Student: The target is an M13-type metalloendopeptidase, possibly just one domain of it. Its site is a mostly helical surface edged by loops, and the binder is a 79-residue minibinder.

Target: MLETASFDDQGREVDADNRLRDWWTVDDSAQFKVRADVLSSQYSAMEPLPGLHIKGDVTLGENIADLGGVTIALEAYHRSLFGLAAPVLDGFSGDQRFFLGWAQVWREKRREDNLRQMITTDVHSPATARVNGVVRNMDPWYHGFTVQPDQALFLAPDKRVRIW

Starting binder: DEIKKLLREIFLEFFARFSKNPGLREILKKHKDSVLDSFMGALKALYRLLKGDEFDEEDDEFFDELYEFMRSKFEKIIQ

The predicted pose of the binder on its target:
Amino acid sequence: MLETASFDDQGREVDADNRLRDWWTVDDSAQFKVRADVLSSQYSAMEPLPGLHIKGDVTLGENIADLGGVTIALEAYHRSLFGLAAPVLDGFSGDQRFFLGWAQVWREKRREDNLRQMITTDVHSPATARVNGVVRNMDPWYHGFTVQPDQALFLAPDKRVRIW
Amino acid sequence: DEIKKLLREIFLEFFARFSKNPGLREILKKHKDSVLDSFMGALKALYRLLKGDEFDEEDDEFFDELYEFMRSKFEKIIQ
Repeated sequence: MLETASFDDQGREVDADNRLRDWWTVDDSAQFKVRADVLSSQYSAMEPLPGLHIKGDVTLGENIADLGGVTIALEAYHRSLFGLAAPVLDGFSGDQRFFLGWAQVWREKRREDNLRQMITTDVHSPATARVNGVVRNMDPWYHGFTVQPDQALFLAPDKRVRIW
Repeated sequence: DEIKKLLREIFLEFFARFSKNPGLREILKKHKDSVLDSFMGALKALYRLLKGDEFDEEDDEFFDELYEFMRSKFEKIIQ
């Protein structure tokens, strides 16, 4: 690939994947760490049960994957509509139904969980924290449910993390 | 059929973002199973929304195959 033609708007050199990887190491790692630290702090501030705080540094990998995965899936859902508005079904918009589906995944998984396992392991966030910790970082959730600044889950727009 | 094709495309986009980001690759090295489980959850949420019905055995087989495909791709980039 030529630097100017394939690089102009892309900013890539020849052998882009290797050189992009080397180029990415210092500044991009620092920016990622800042975003990851903000996300870790959000989860650590959660108290899904009285006296039980999430250990955001322990669950960070899971929480990053949740947020990134749900973000990409919602973007793909919007692309699947080809510019058309999703139907309103049972009083819910397409975005609302998407976020309710995310919550439903964790209700089904929670029914399968052993209470002993939940108490004795710190690796997984509780189901409610996995739902709420993700959606509170996503602007479409705020619009879909008309979330107001005085609501408990509200994050100011500049505190919402976008990992990718 | 079209929905499953979309889910594969979503995975490839997710994979490309992980493979290009050193911080995400480090997360994958430490938490591969949790990352896979999380992304499968997002794909299932989308599939459930688009299908509108309960998952059948063919759907369960598809997600099992997709999980193994994803796991194989992630294992290659953490080496």

Tutor: All structures and outcomes here are computed predictions, not experimental measurements. Each variant is compared with the template, the best design so far.

Student: Does predicted binding survive L24->W, in the binder's second helix, intact?

Tutor: Yes, intact. L24 rests against the target's F32 and W164. Tryptophan keeps F32 and trades W164 for I64 as the pose shifts, so the extra bulk seems tolerated without helping. We keep leucine.

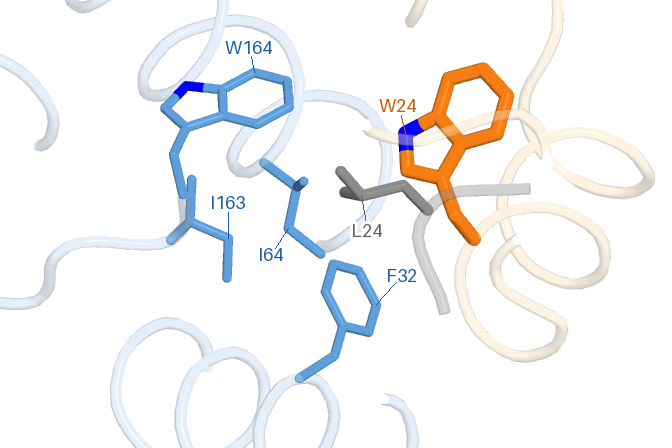
Binder L24->W near target F32, I64, I163 and W164, with the old side chain gray, the new one orange and target residues blue. Dashes in these pictures mark polar contacts in a single prediction; the text follows the consensus of the predictions, so the two can differ.

Student: After L49->A, in the third helix, is the binder expected to attach better?

Tutor: No, about as before. Leucine touches the target's Y77, R97 and F98, and alanine keeps the last two. The pose shifts, bringing binder A45 against target W102 and breaking the salt bridge from binder R48 to target E108. The template stays.

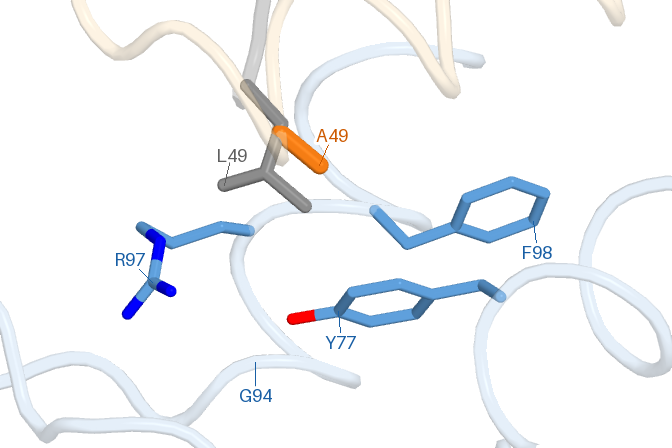
Binder L49->A with target Y77, G94, R97 and F98.

Student: Say we put F14->I into the first helix. Gain, loss, or no real change in modelled binding?

Tutor: No real change. The ring lies against the target's G69, I72 and W164, while isoleucine reaches only I72. Binder F39 picks up W164, which may compensate. F14 stays.

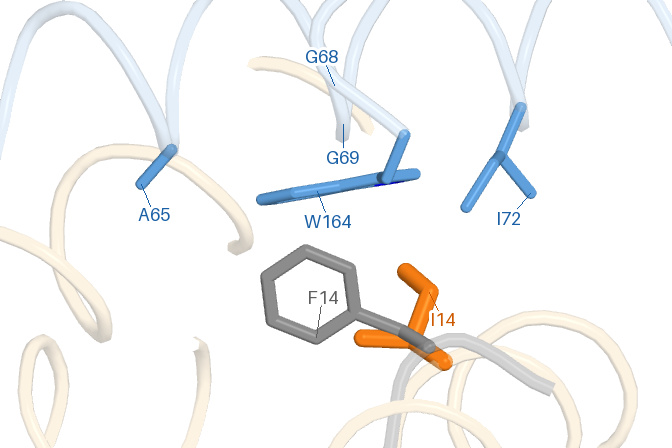
Binder F14->I with target A65, G68, G69, I72 and W164.

Student: How does K20->S, late in the first helix, affect computed affinity?

Tutor: It increases. Lysine leans on the target's L20, whereas serine hydrogen-bonds to the target's W24. The pose shifts, adding contacts from binder F18 to target A65 and binder L24 to target W24. A short polar side chain may let this edge settle more snugly. This becomes the template.

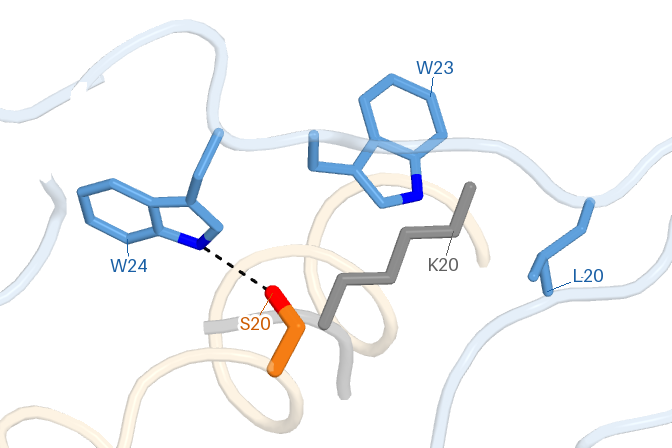
Binder K20->S with target L20, W23 and W24.

Student: What would you expect R48->M and L49->A together to do to binding strength?

Tutor: Probably strengthen it. Methionine gives up arginine's salt bridge to target E108 and lies against the target's G101 and Q104. Alanine retains leucine's partners and adds a backbone hydrogen bond to target R97. L49->A alone was neutral on the earlier template, which hints at methionine, but the two may cooperate. Both carry forward.

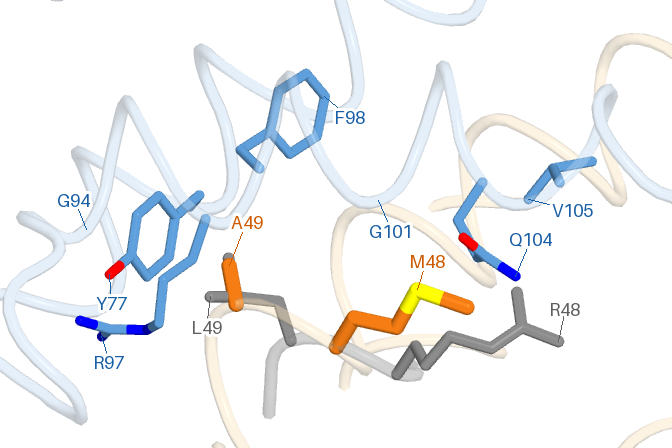
Binder R48->M and L49->A with target Y77, G94, R97, F98, G101, Q104 and V105.

Student: Does modelled binding hold up under A16->S, in the first helix?

Tutor: Yes, it is about the same. Alanine only grazes the target's F7 and W23, and serine finds no lasting partner, so little seems at stake here. We keep alanine.

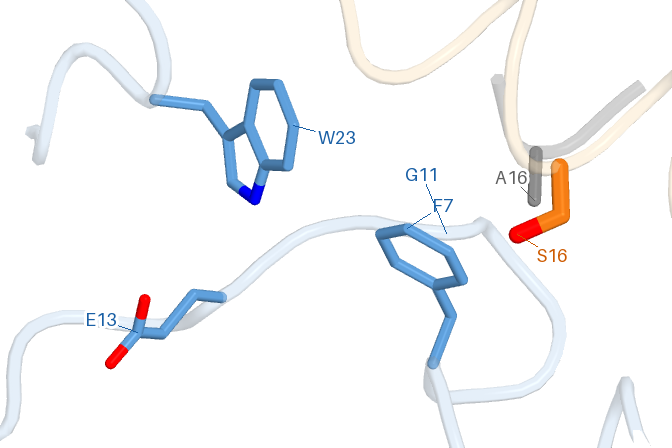
Binder A16->S with target F7, G11, E13 and W23.

Student: With M48->Q, is the binder predicted to attach better?

Tutor: No, less well. Methionine's contacts with the target's G101 and Q104 dwindle to a brush with G101. Glutamine is similar in length but polar, which suggests this patch prefers a nonpolar side chain. M48 stays.

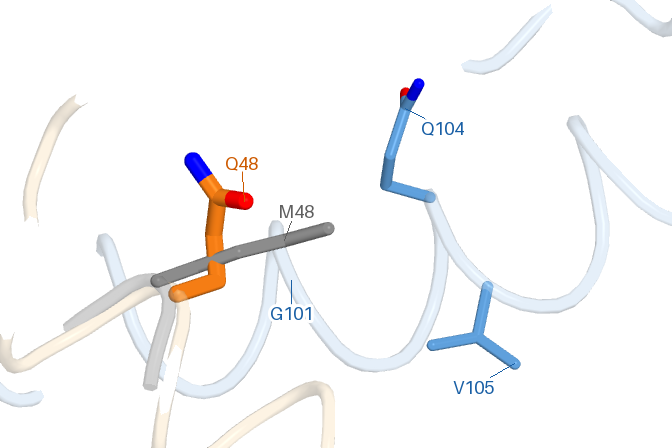
Binder M48->Q with target G101, Q104 and V105.

Student: Suppose we combine F18->G in the first helix with F39->R in the third. Predicted gain, loss, or neither?

Tutor: A large loss. F18 sits against the target's A65 and W164, while glycine scarcely reaches W164. Arginine keeps F39's contact with target G69, adds W164 and hydrogen-bonds to the backbone of A65, but binder S38 loses its bond to target R130. Removing a ring, loosening a helix with glycine and placing a charge on a nonpolar patch could all hurt, so neither mutation can be singled out. Both are dropped.

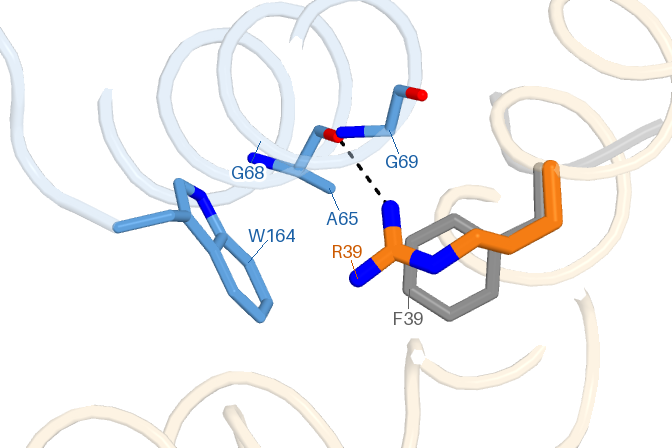
Binder F39->R with target A65, G68, G69 and W164.

Student: What is the computed effect on affinity of E13->K, in the first helix?

Tutor: It decreases sharply. Glutamate touches the target's I72 and forms a salt bridge with its R79, while lysine holds no stable contact. Reversing the charge probably turns attraction to R79 into repulsion. E13 stays.

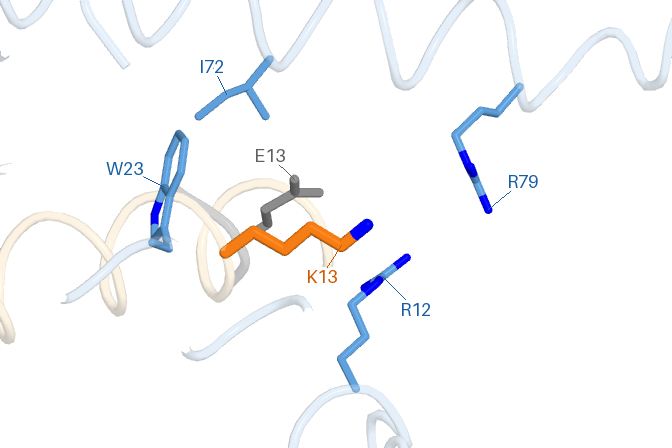
Binder E13->K with target R12, W23, I72 and R79.

Student: What should K44->M, in the third helix, do to binding strength, if anything?

Tutor: Probably nothing. Both side chains just skim the target's V105, so the more nonpolar one finds little to bury. Some first-helix contacts with the target's W23 and W24 fade, at no evident cost. We keep lysine.

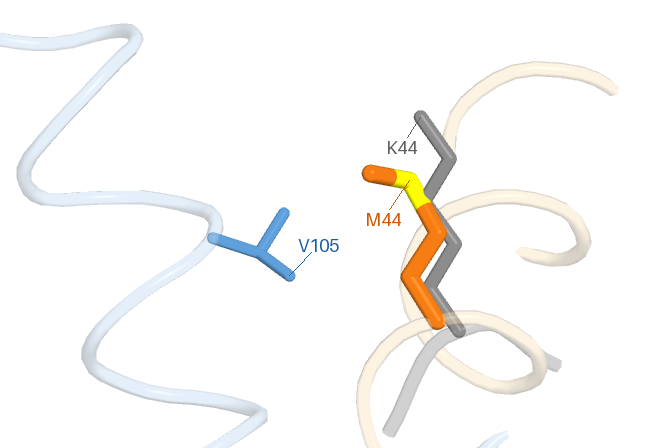
Binder K44->M with target V105.

Student: Does predicted binding come through S38->K, also in the third helix, intact?

Tutor: No, it weakens greatly. Serine nestles against the target's A65 and D66 and hydrogen-bonds to D66 and R130. With lysine, no reliable pose emerges, so its contacts cannot be described. Presumably a long, positive side chain fits poorly in this tight spot beside R130. S38 stays.

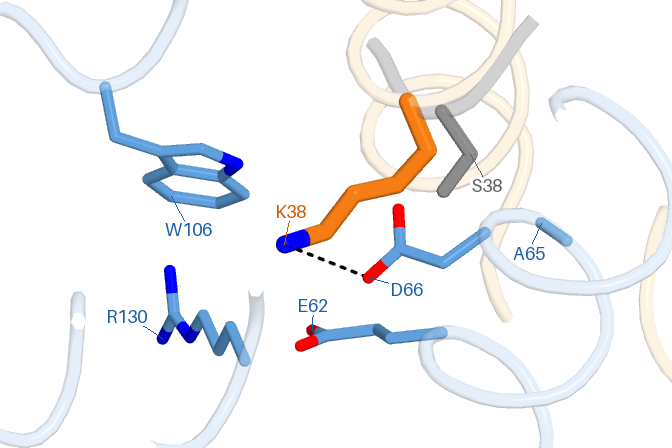
Binder S38->K with target E62, A65, D66, W106 and R130.

Student: Would G41->W, a turn further along, be expected to improve attachment?

Tutor: No, the binder attaches less well. Glycine hardly meets the target's W102 and V105. Tryptophan reaches V105 and K109, but the pose shifts, and binder A45, M48 and A49 lose target F98, G101 and Y77 respectively. The ring may wedge the helix away. We keep glycine.

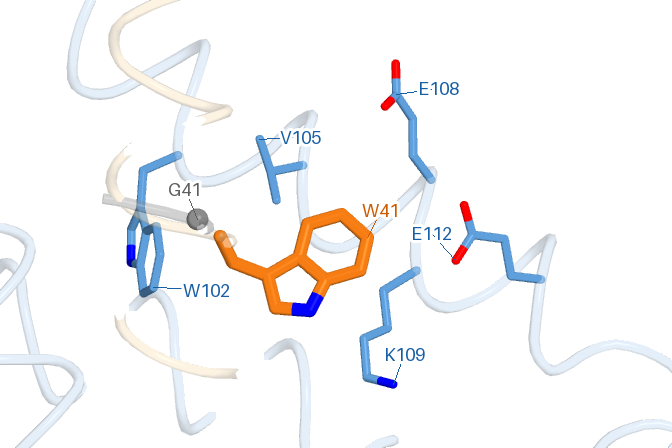
Binder G41->W with target W102, V105, E108, K109 and E112.

Student: Say we introduce L46->G in that same helix. Does modelled binding gain, lose or stay level?

Tutor: It loses heavily. Leucine fits against the target's Y77 and F98, which glycine only brushes, and several first-helix contacts go too. The likely causes are an emptied hydrophobic space and a floppier helix. L46 stays.

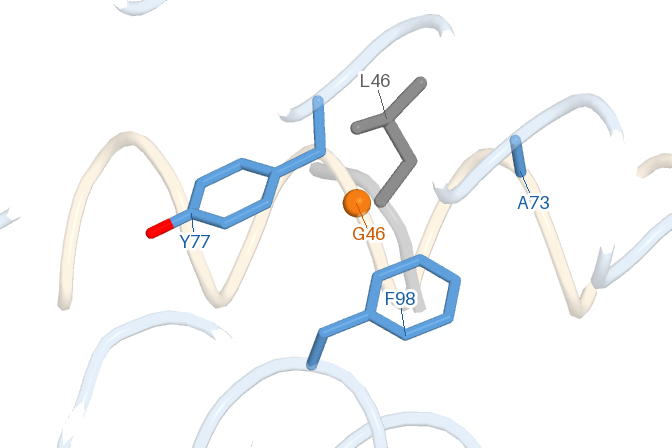
Binder L46->G with target A73, Y77 and F98.

Student: How do you assess E26->K, in the second helix, for predicted affinity?

Tutor: Affinity increases. Neither residue has a persistent target contact, so direct contacts don't explain it. Elsewhere, binder F18, S20 and L24 gain target G68, W23 and I163 respectively, while binder R17 loses a backbone hydrogen bond to target W24. The effect may be indirect or electrostatic. This becomes the template.

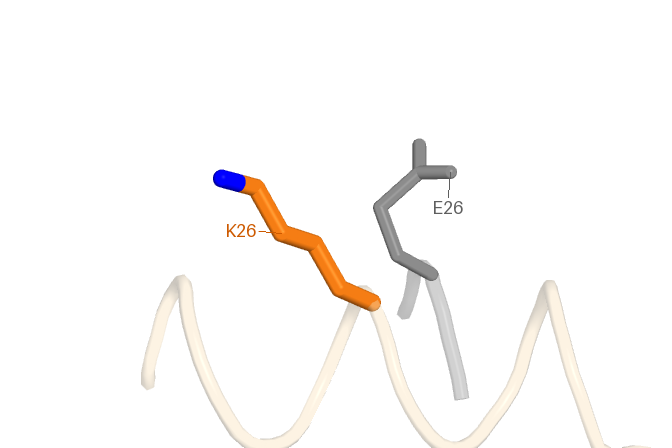
Binder E26->K, with no target residue close enough to be drawn.

Student: What would you expect from R17->K, in the first helix, for binding strength?

Tutor: Probably weaker binding. Both residues touch the target's I72 and W164, but only arginine forms a salt bridge with its E75. The pose shifts, and the contacts gained with E26->K disappear. Arginine's reach and broad charged tip seem to matter beyond charge alone. R17 stays.

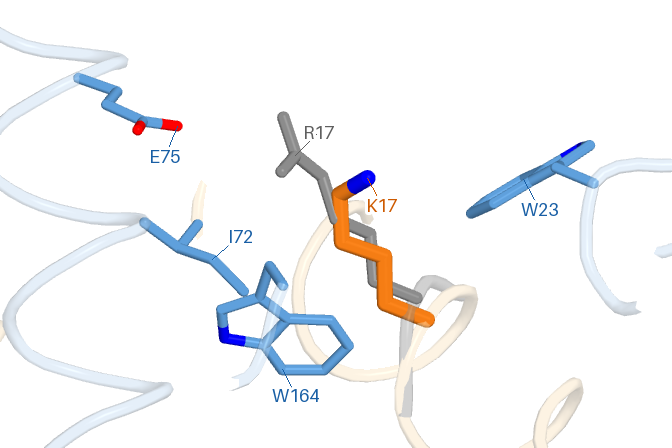
Binder R17->K with target W23, I72, E75 and W164.

Student: Which design is best overall?

Tutor: The one carrying K20->S, E26->K, R48->M and L49->A. It is predicted to bind far better than the start, with a confidently modelled interface.

Final binder: DEIKKLLREIFLEFFARFSSNPGLRKILKKHKDSVLDSFMGALKALYMALKGDEFDEEDDEFFDELYEFMRSKFEKIIQ

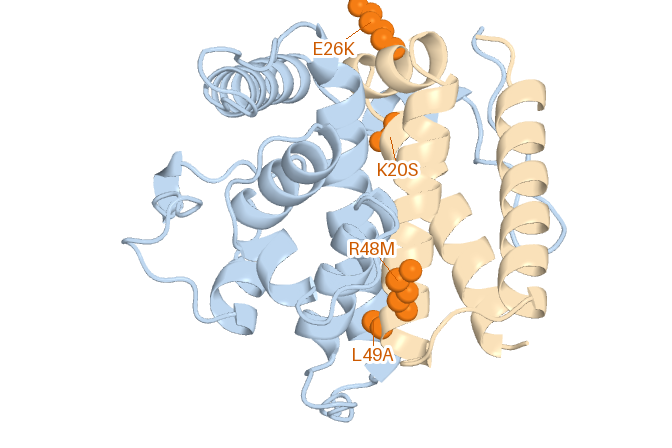
The whole final complex, with the target pale blue, the binder pale orange and side chains that differ from the start as orange spheres.

Student: So what does this target want from a binder?

Tutor: The predictions favor nonpolar packing held in place by a few polar anchors. On the first helix, they favor glutamate at 13 facing target R79, arginine at 17 facing target E75, and a small polar residue at 20 beside target W24. Binder F18 covers the patch around target A65 and W164, though its own contribution is not isolated.

On the third helix, they favor serine at 38 between target D66 and R130, leucine at 46 against target Y77 and F98, and methionine at 48 along target G101 and Q104, paired with alanine at 49. Lysine is preferred to glutamate at 26, while binder positions 14, 16, 24 and 44 tolerate the substitutions tried.

They disfavor lysine at 13, 17 or 38, tryptophan's bulk at 41, glycine at 46, glutamine at 48, and replacing both phenylalanines at 18 and 39 with glycine and arginine.